# A nanobody against a RelE/ParE family toxin: design review

The target is a type II toxin-antitoxin system RelE/ParE family toxin from a Microbacteriaceae bacterium.

Target sequence, numbered from its first residue: MLDSPEWTLEWSLKADRQIRKLDKSVVQRVLRKLEWLKQNPNPRELLTELKDNWAGCYRLRIQEYRVILEILEGTHTLLVLEVGHRKDIYSDQ

Starting nanobody, numbered sequentially along the chain shown: QVQLVETGGGLVQAGGSLRLSCVASGGTSNIETQGWFRQAPGKERDFVAGIIFSTGRTYYQDSVKGRFTISRDNAKNTVYLQMNSLKPEDTAVYYCKAHYIDVDSGGRLSAVWGRGTLVTVSS

Modelled complex:
């Protein structure tokens, strides 16, 4: 049985500013990947869970770029917290 | 840099109400989101409610919708969780979490948690 609601994307102020600074071709790749993610009924299966202080947050890889997301349970909402080149994004392995 | 302190936990009878407070200090103008999580004995820490500072939008776990309200008082650097119609299953340690921009790290995003406050709901 398919999940009823499609996932919704929300953007933090920081993430919105970051994506506006990326090259157009990178933005298109990021948005395409995010659209693909939000159409999956179980998006956390497609993401890497972050640990420790970042519990509840996830990382999406797009070539050399990363998106940091928080999944807001019970709202079908993915909150984009950061987007950028892997060298500029905090990543606690 | 940002530090969070929860208060307001305690023992309450089922059907009762309790208000939790999360006071932030440090670089509080750089906070992007705050939320409440809870952890019952033997369970993982679960999302309860959140607020996005830039939009004011709030989000709630299905099990608390209509009973809990998250709100913010900017003048006091405090986020509240008003808990009404409490049930024994709401018994847990409640934690406040924030995501903030750490200016000392060159503007990287950081996450911080409070130490937690115990809420016990008796039947």

Every structure and every effect on binding described here was computed, not measured in a laboratory.

## CDR3 against W54, C57 and L81

The first candidate carried three CDR3 substitutions into the starting design, which served as the baseline: H99→F, S105→R and A111→P. H99 had packed against the target's W54, in a loop, and L81, on a strand. A111 lay against target N53 and W54, while S105 had no steady contact. The combination was predicted to be beneficial, and all three substitutions were carried forward. F99 kept both old contacts and added C57, P111 held its place on N53 and W54, and R105 still touched nothing steadily. Nearby, the binder's unchanged R108 gained a salt bridge with target E82. A larger hydrophobic ring at 99 probably suits this largely nonpolar patch, but the three effects cannot be separated.

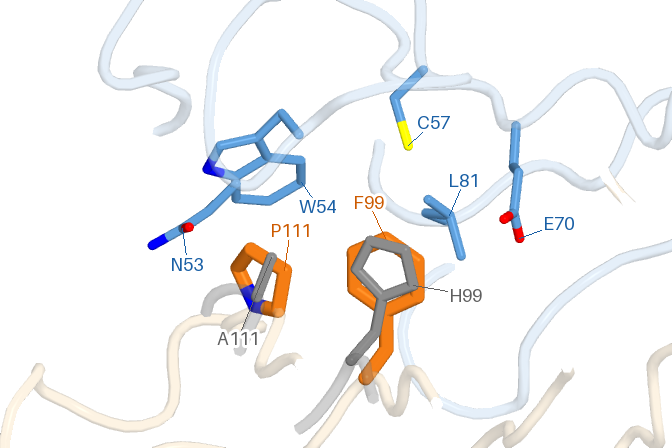
Close-up of H99→F and A111→P near target residues N53, W54, C57, E70 and L81, with the old side chains gray, the new ones orange and the target's residues blue. Dashes in these pictures mark polar contacts in a single prediction; the text counts only contacts that most of the models share.

The next candidate changed only that new aromatic residue, F99→R, where the phenyl ring had been packing on target W54, C57 and L81. This was computed to be strongly unfavorable, and F99 stayed in the baseline. The model no longer settled on a dependable placement, so there are no new contacts to interpret. The likely reason is that a charged side chain is a poor replacement for a nonpolar ring here.

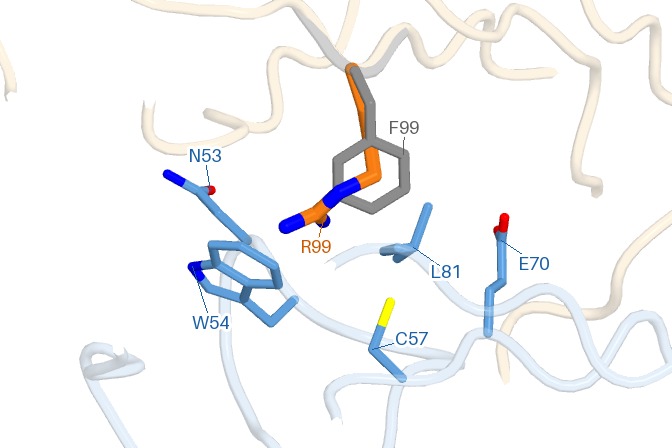
Close-up of F99→R, with the variant laid onto the earlier design's pose, near target W54, C57 and L81.

## The CDR3 tip near E82 and D88

R108→H came next, also alone. R108 had formed a salt bridge with target E82, hydrogen-bonded through its side chain to the backbone of D88, and packed on I89. The substitution was predicted to be beneficial, and H108 joined the baseline. Histidine replaced the salt bridge with a hydrogen bond to E82, packed on that same residue, and kept the link to the D88 backbone. Perhaps the smaller side chain fits more neatly while remaining polar.

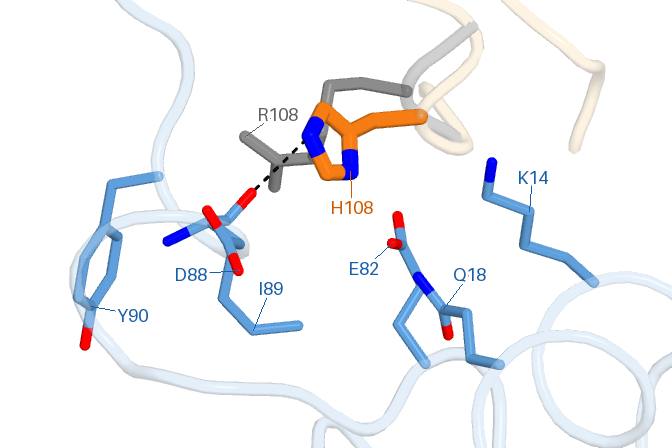
Close-up of R108→H near target E82, D88 and I89.

Another candidate combined R57→D in CDR2 with R105→L and L109→R in CDR3. R57 had paired its positive charge with target E10, R105 only grazed W54, and L109 packed on K14, L81 and E82 while its backbone hydrogen-bonded to E82. Together these substitutions were predicted to be highly deleterious, and the baseline was unchanged. No reliable interface was modelled. Placing D57 beside acidic E10 and R109 beside basic K14 would set like charges together, a plausible cause, though neither was tested separately.

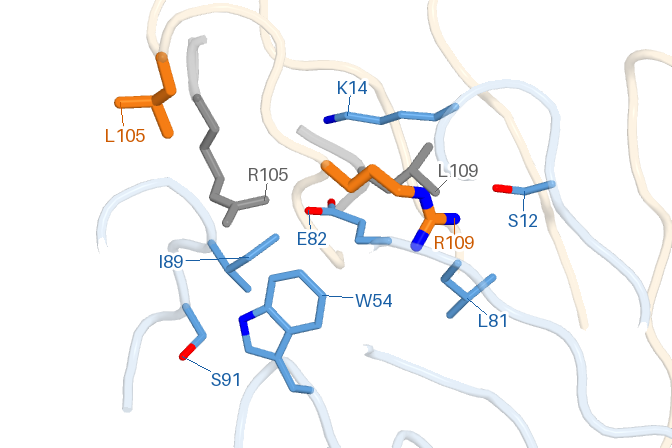
Close-up of L109→R and R105→L near target K14, W54, L81 and E82.

## CDR2 and CDR1 along E10, L13 and K14

I52→T altered a CDR2 residue that packed on target E10 in the baseline. On its own, the substitution was computed to be unfavorable, so I52 was retained. T52 made no steady contact with the target. Its shorter, more polar side chain probably gave up packing that isoleucine had supplied.

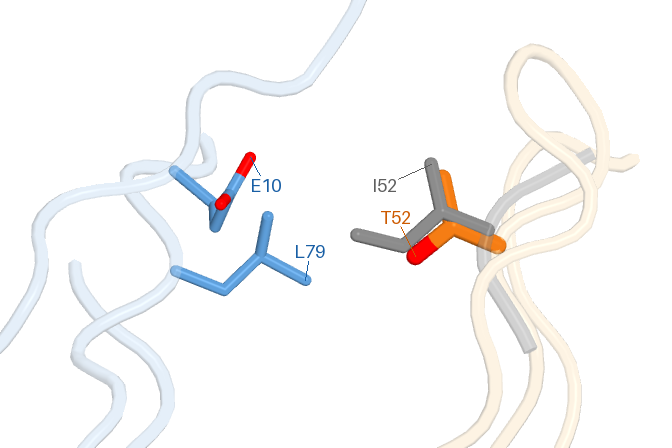
Close-up of I52→T near target E10 and L79.

In CDR1, E32→Y replaced an acidic side chain that hydrogen-bonded to the backbone of target L13 and K14, at the helix, and packed on L13. This single substitution was predicted to be highly deleterious, and E32 remained. The interface could not be modelled dependably. Tyrosine is bulkier and lacks glutamate's negative charge, so it is probably a poor stand-in beside K14.

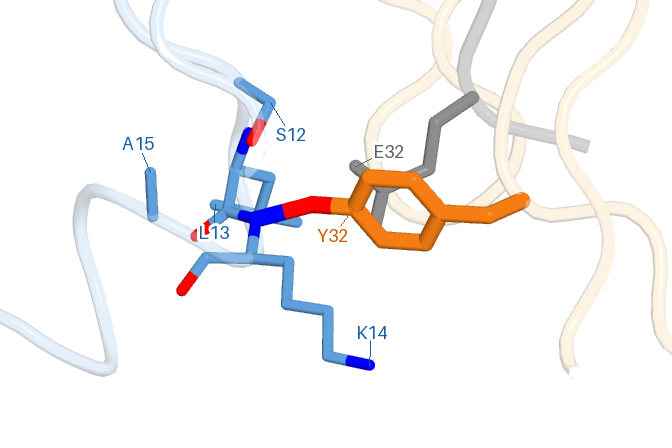
Close-up of E32→Y near target S12, L13 and K14.

## The CDR3 tip and its neighbors

H108→M returned to the CDR3 tip, where H108 hydrogen-bonded to target E82, packed on it, and reached the backbone of D88. Tested alone, it was computed to be unfavorable, and H108 stayed. M108 made only slight contact with target K14 and Y90. Farther away, the binder's E32 lost its hydrogen bond to L13 and its packing there. Methionine's nonpolar side chain probably cannot replace histidine's polar contacts.

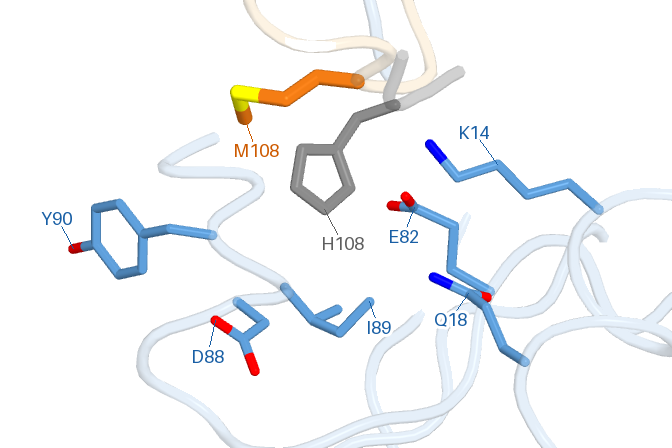
Close-up of H108→M near target K14, E82, D88 and Y90.

A further candidate joined E32→G in CDR1 to G107→S and P111→M in CDR3. E32 held the L13 and K14 backbone, G107 hydrogen-bonded to K14 through its own backbone, and P111 packed on target N53 and W54. The set was predicted to be highly deleterious, leaving the baseline as before. With no trustworthy placement, the individual effects remain unknown. Glycine's lack of a side chain would remove everything E32 contributed, which may be part of the explanation.

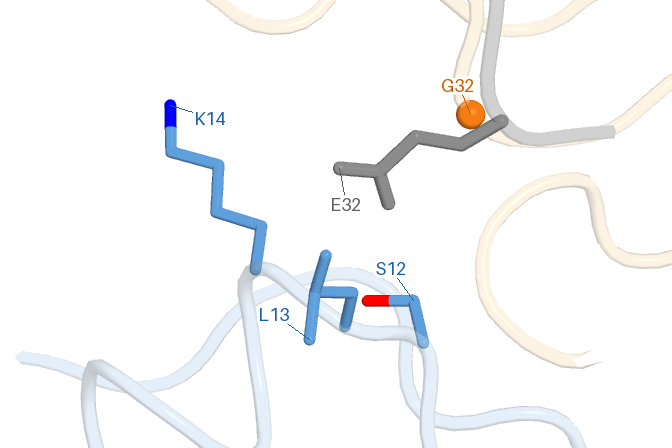
Close-up of E32→G near target S12, L13 and K14.

T33→V in CDR1 was then combined with R105→L and H108→G. T33 had brushed against target L79, R105 had lightly touched W54, and H108 had its polar contacts with E82 and D88. The combination was computed to be unfavorable, and none of it was kept. V33 did pack on L79, but L105 only skimmed Y90 and G108 barely met K14 and E82. The backbone hydrogen bond from L109 to E82 also disappeared. Losing the histidine side chain is a likely contributor, but its share cannot be measured here.

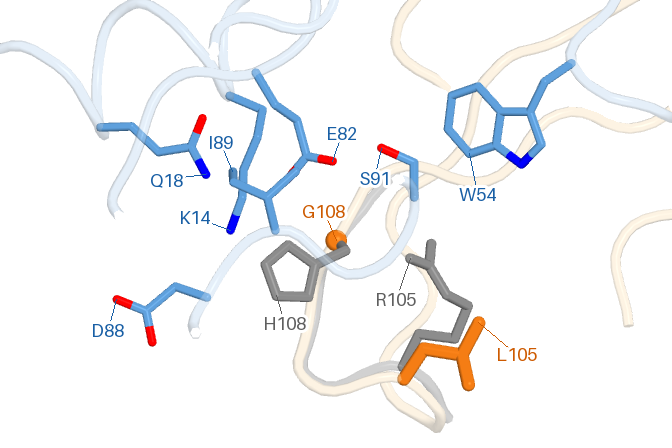
Close-up of H108→G and R105→L near target K14, W54, E82 and D88.

The next set was E32→Y, K97→M and F99→I. Besides the E32 and F99 contacts already described, it affected K97, a CDR3 residue that formed a salt bridge with target E70 and hydrogen-bonded to the backbone of A55. The result was predicted to be highly deleterious, and the baseline stood. No interface could be trusted. Methionine cannot pair its charge with E70 because it has none, a probable cost, although E32→Y had already been strongly unfavorable alone.

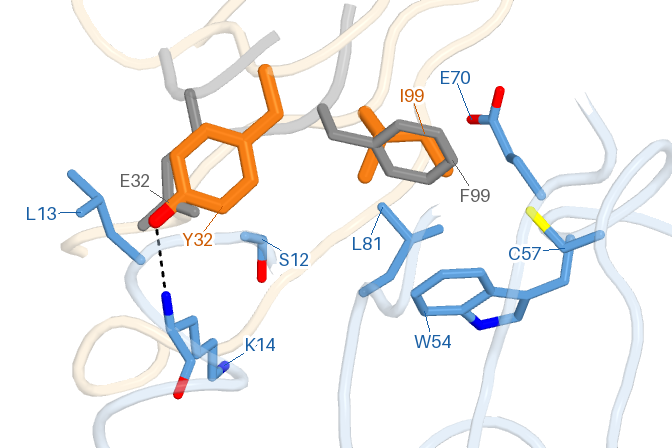
Close-up of E32→Y and F99→I near target L13, K14, W54, C57 and L81.

F99→N, H108→N and P111→F followed, all in CDR3. They replaced the ring on W54, C57 and L81, the polar contacts at E82 and D88, and the proline on N53 and W54. Together they were computed to be strongly unfavorable, with no change to the baseline. No dependable contacts emerged. Polar asparagine is probably ill suited to the nonpolar surroundings of position 99, but the other two substitutions may have mattered as well.

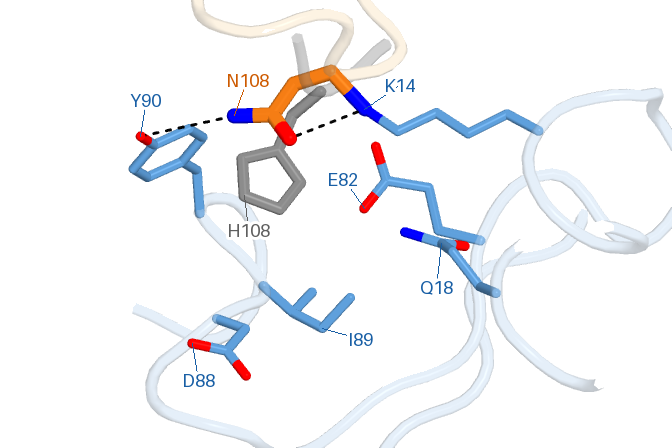
Close-up of H108→N near target K14, E82, D88 and I89.

## CDR2 and CDR3 in combination

S54→I and Y59→W in CDR2 were paired with R105→T in CDR3. S54 had no steady contact, Y59 packed on target E10, L72, T75 and T77, and R105 touched W54 only lightly. This candidate was predicted to be deleterious, so the baseline was retained. I54 gained packing on L13, but W59 kept only L72, and the whole nanobody shifted on the target. E32 lost its contacts with L13 and the K14 backbone. Tryptophan's bulk may have disturbed the fit, though the other substitutions could share responsibility.

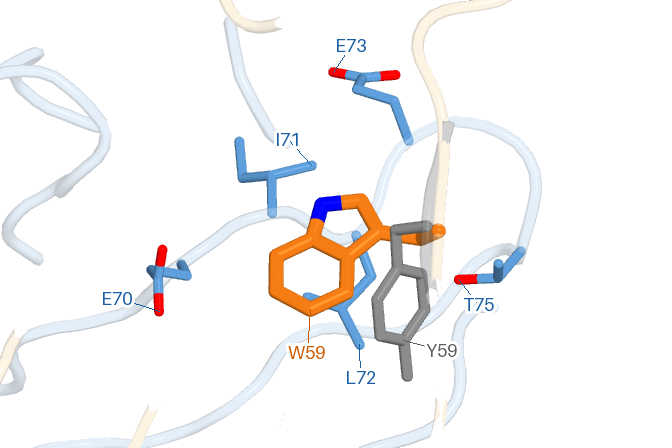
Close-up of Y59→W, with the old binder laid onto the new pose, near target E70, L72 and T75.

S54→M, F99→M and L109→I formed the following combination. S54 was still without steady contact, F99 packed on W54, C57 and L81, and L109 on K14, L81 and E82. It was computed to be unfavorable, and the baseline did not move. M99 preserved all three contacts, M54 packed on L13, and I109 lost only K14. These contacts do not readily explain the decline.

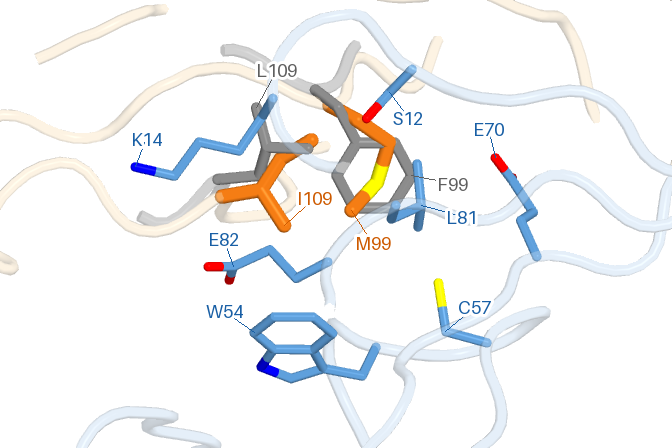
Close-up of L109→I and F99→M near target K14, W54, C57, L81 and E82.

In another candidate, S54→V accompanied R57→K and R105→G. R57 had both packed on and formed a salt bridge with target E10, whereas S54 and R105 contributed little direct contact. The set was predicted to be deleterious and was not adopted. K57 kept the salt bridge but not the packing, while V54 and G105 had no steady contacts. Lysine preserves the charge with a differently shaped end group, which may matter, but the cause is not isolated.

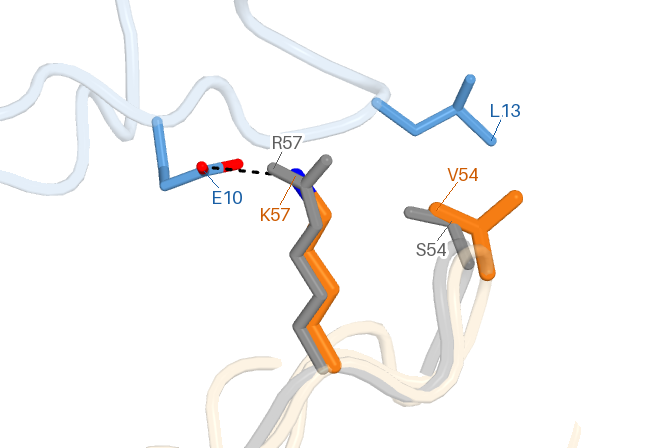
Close-up of R57→K and S54→V near target E10 and L13.

L109→K, S110→I and P111→E brought three changes to the end of CDR3. L109 packed on K14, L81 and E82, S110 lightly touched W54, and P111 packed on N53 and W54. This was computed to be strongly unfavorable, and all three original residues stayed. No reliable interface remained to examine. A lysine at 109 would place positive charge near K14 and L81, a plausible but unisolated problem.

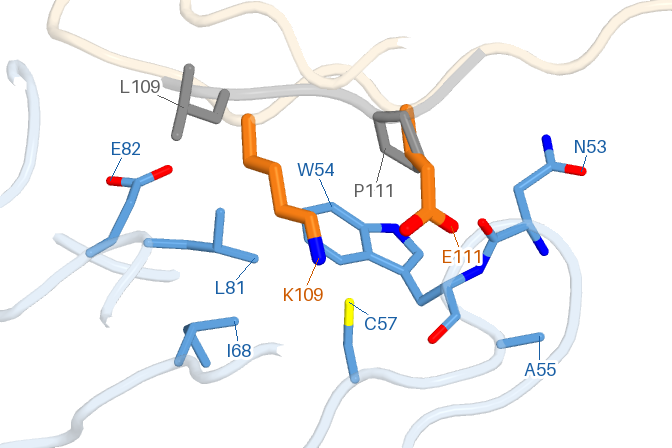
Close-up of L109→K and P111→E, with the variant laid onto the earlier design's pose, near target N53, W54, L81 and E82.

## CDR1 and CDR2 along the strands

T33→V, Y59→V and V103→A were introduced together. T33 had only brushed target L79, Y59 packed on E10, L72, T75 and T77, and V103 in CDR3 had no steady contact. The combination was predicted to be beneficial, and all three entered the baseline. V33 packed on L79, and V59 kept L72, T75 and T77 while giving up E10. Elsewhere, R105 gained a hydrogen bond to the backbone of Y90, while K97 lost its bond to the A55 backbone. Small nonpolar side chains probably suit the L72 and L79 surroundings, but credit belongs to the set.

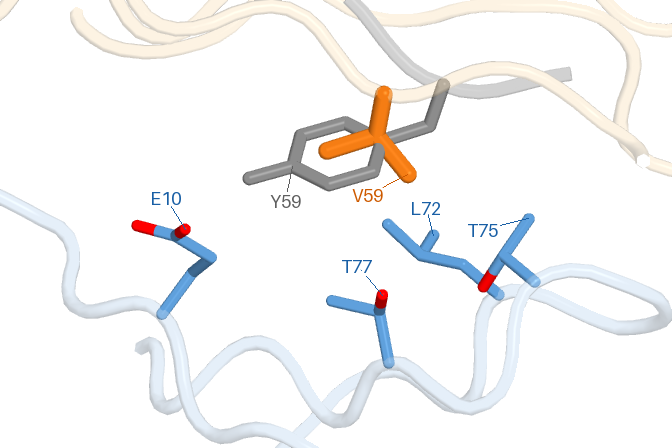
Close-up of Y59→V near target E10, L72, T75 and T77.

## The best design

The best design overall was this last baseline, carrying T33→V, Y59→V, H99→F, V103→A, S105→R, R108→H and A111→P. It was predicted to be a large improvement over the starting design.

Best nanobody sequence: QVQLVETGGGLVQAGGSLRLSCVASGGTSNIEVQGWFRQAPGKERDFVAGIIFSTGRTVYQDSVKGRFTISRDNAKNTVYLQMNSLKPEDTAVYYCKAFYIDADRGGHLSPVWGRGTLVTVSS

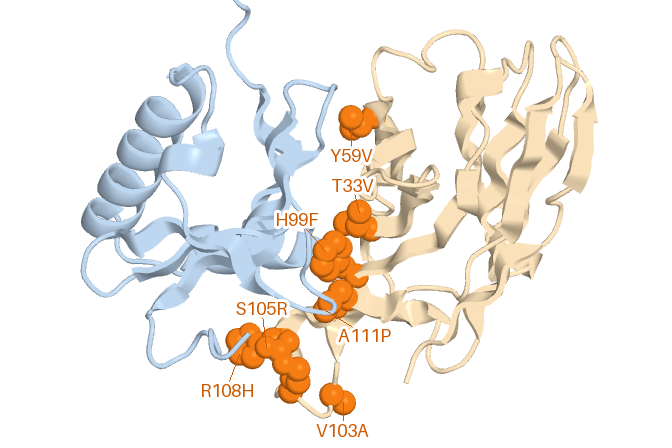
The whole complex, with the target pale blue, the binder pale orange, and the side chains that differ from the start shown as orange spheres.

## What this target wants from a binder

The predictions favor a nonpolar CDR3 core facing target W54, C57 and L81. Phenylalanine at 99 is the best-supported choice: arginine failed there alone, and asparagine, isoleucine and methionine appeared only in unfavorable sets. Leucine at 109 and proline at 111 also look worth keeping, though their replacements were never tested alone.

Around that core, the predictions favor matched polar contacts. E32 should stay acidic beside L13 and K14, since tyrosine was strongly unfavorable by itself. H108 suits E82 and the D88 backbone, having outperformed both arginine and methionine in single substitutions. R57 facing E10 and K97 facing E70 offer sensible charge pairing, with less certain support because their changes came in combinations.

In CDR2, isoleucine at 52 is favored over threonine. Valines at 33 and 59 fit the target's strands in the best design, but valine at 33 also appeared in an unfavorable set, so neither is a guaranteed gain. Arginine at 105 is a reasonable default rather than a proven need.

What to avoid, on these predictions, is charge in the nonpolar core, loss of the polar side chains at 32 and 108, and the assumption that added contact means better binding: at position 54, isoleucine and methionine both gained packing on L13 within sets that fared worse.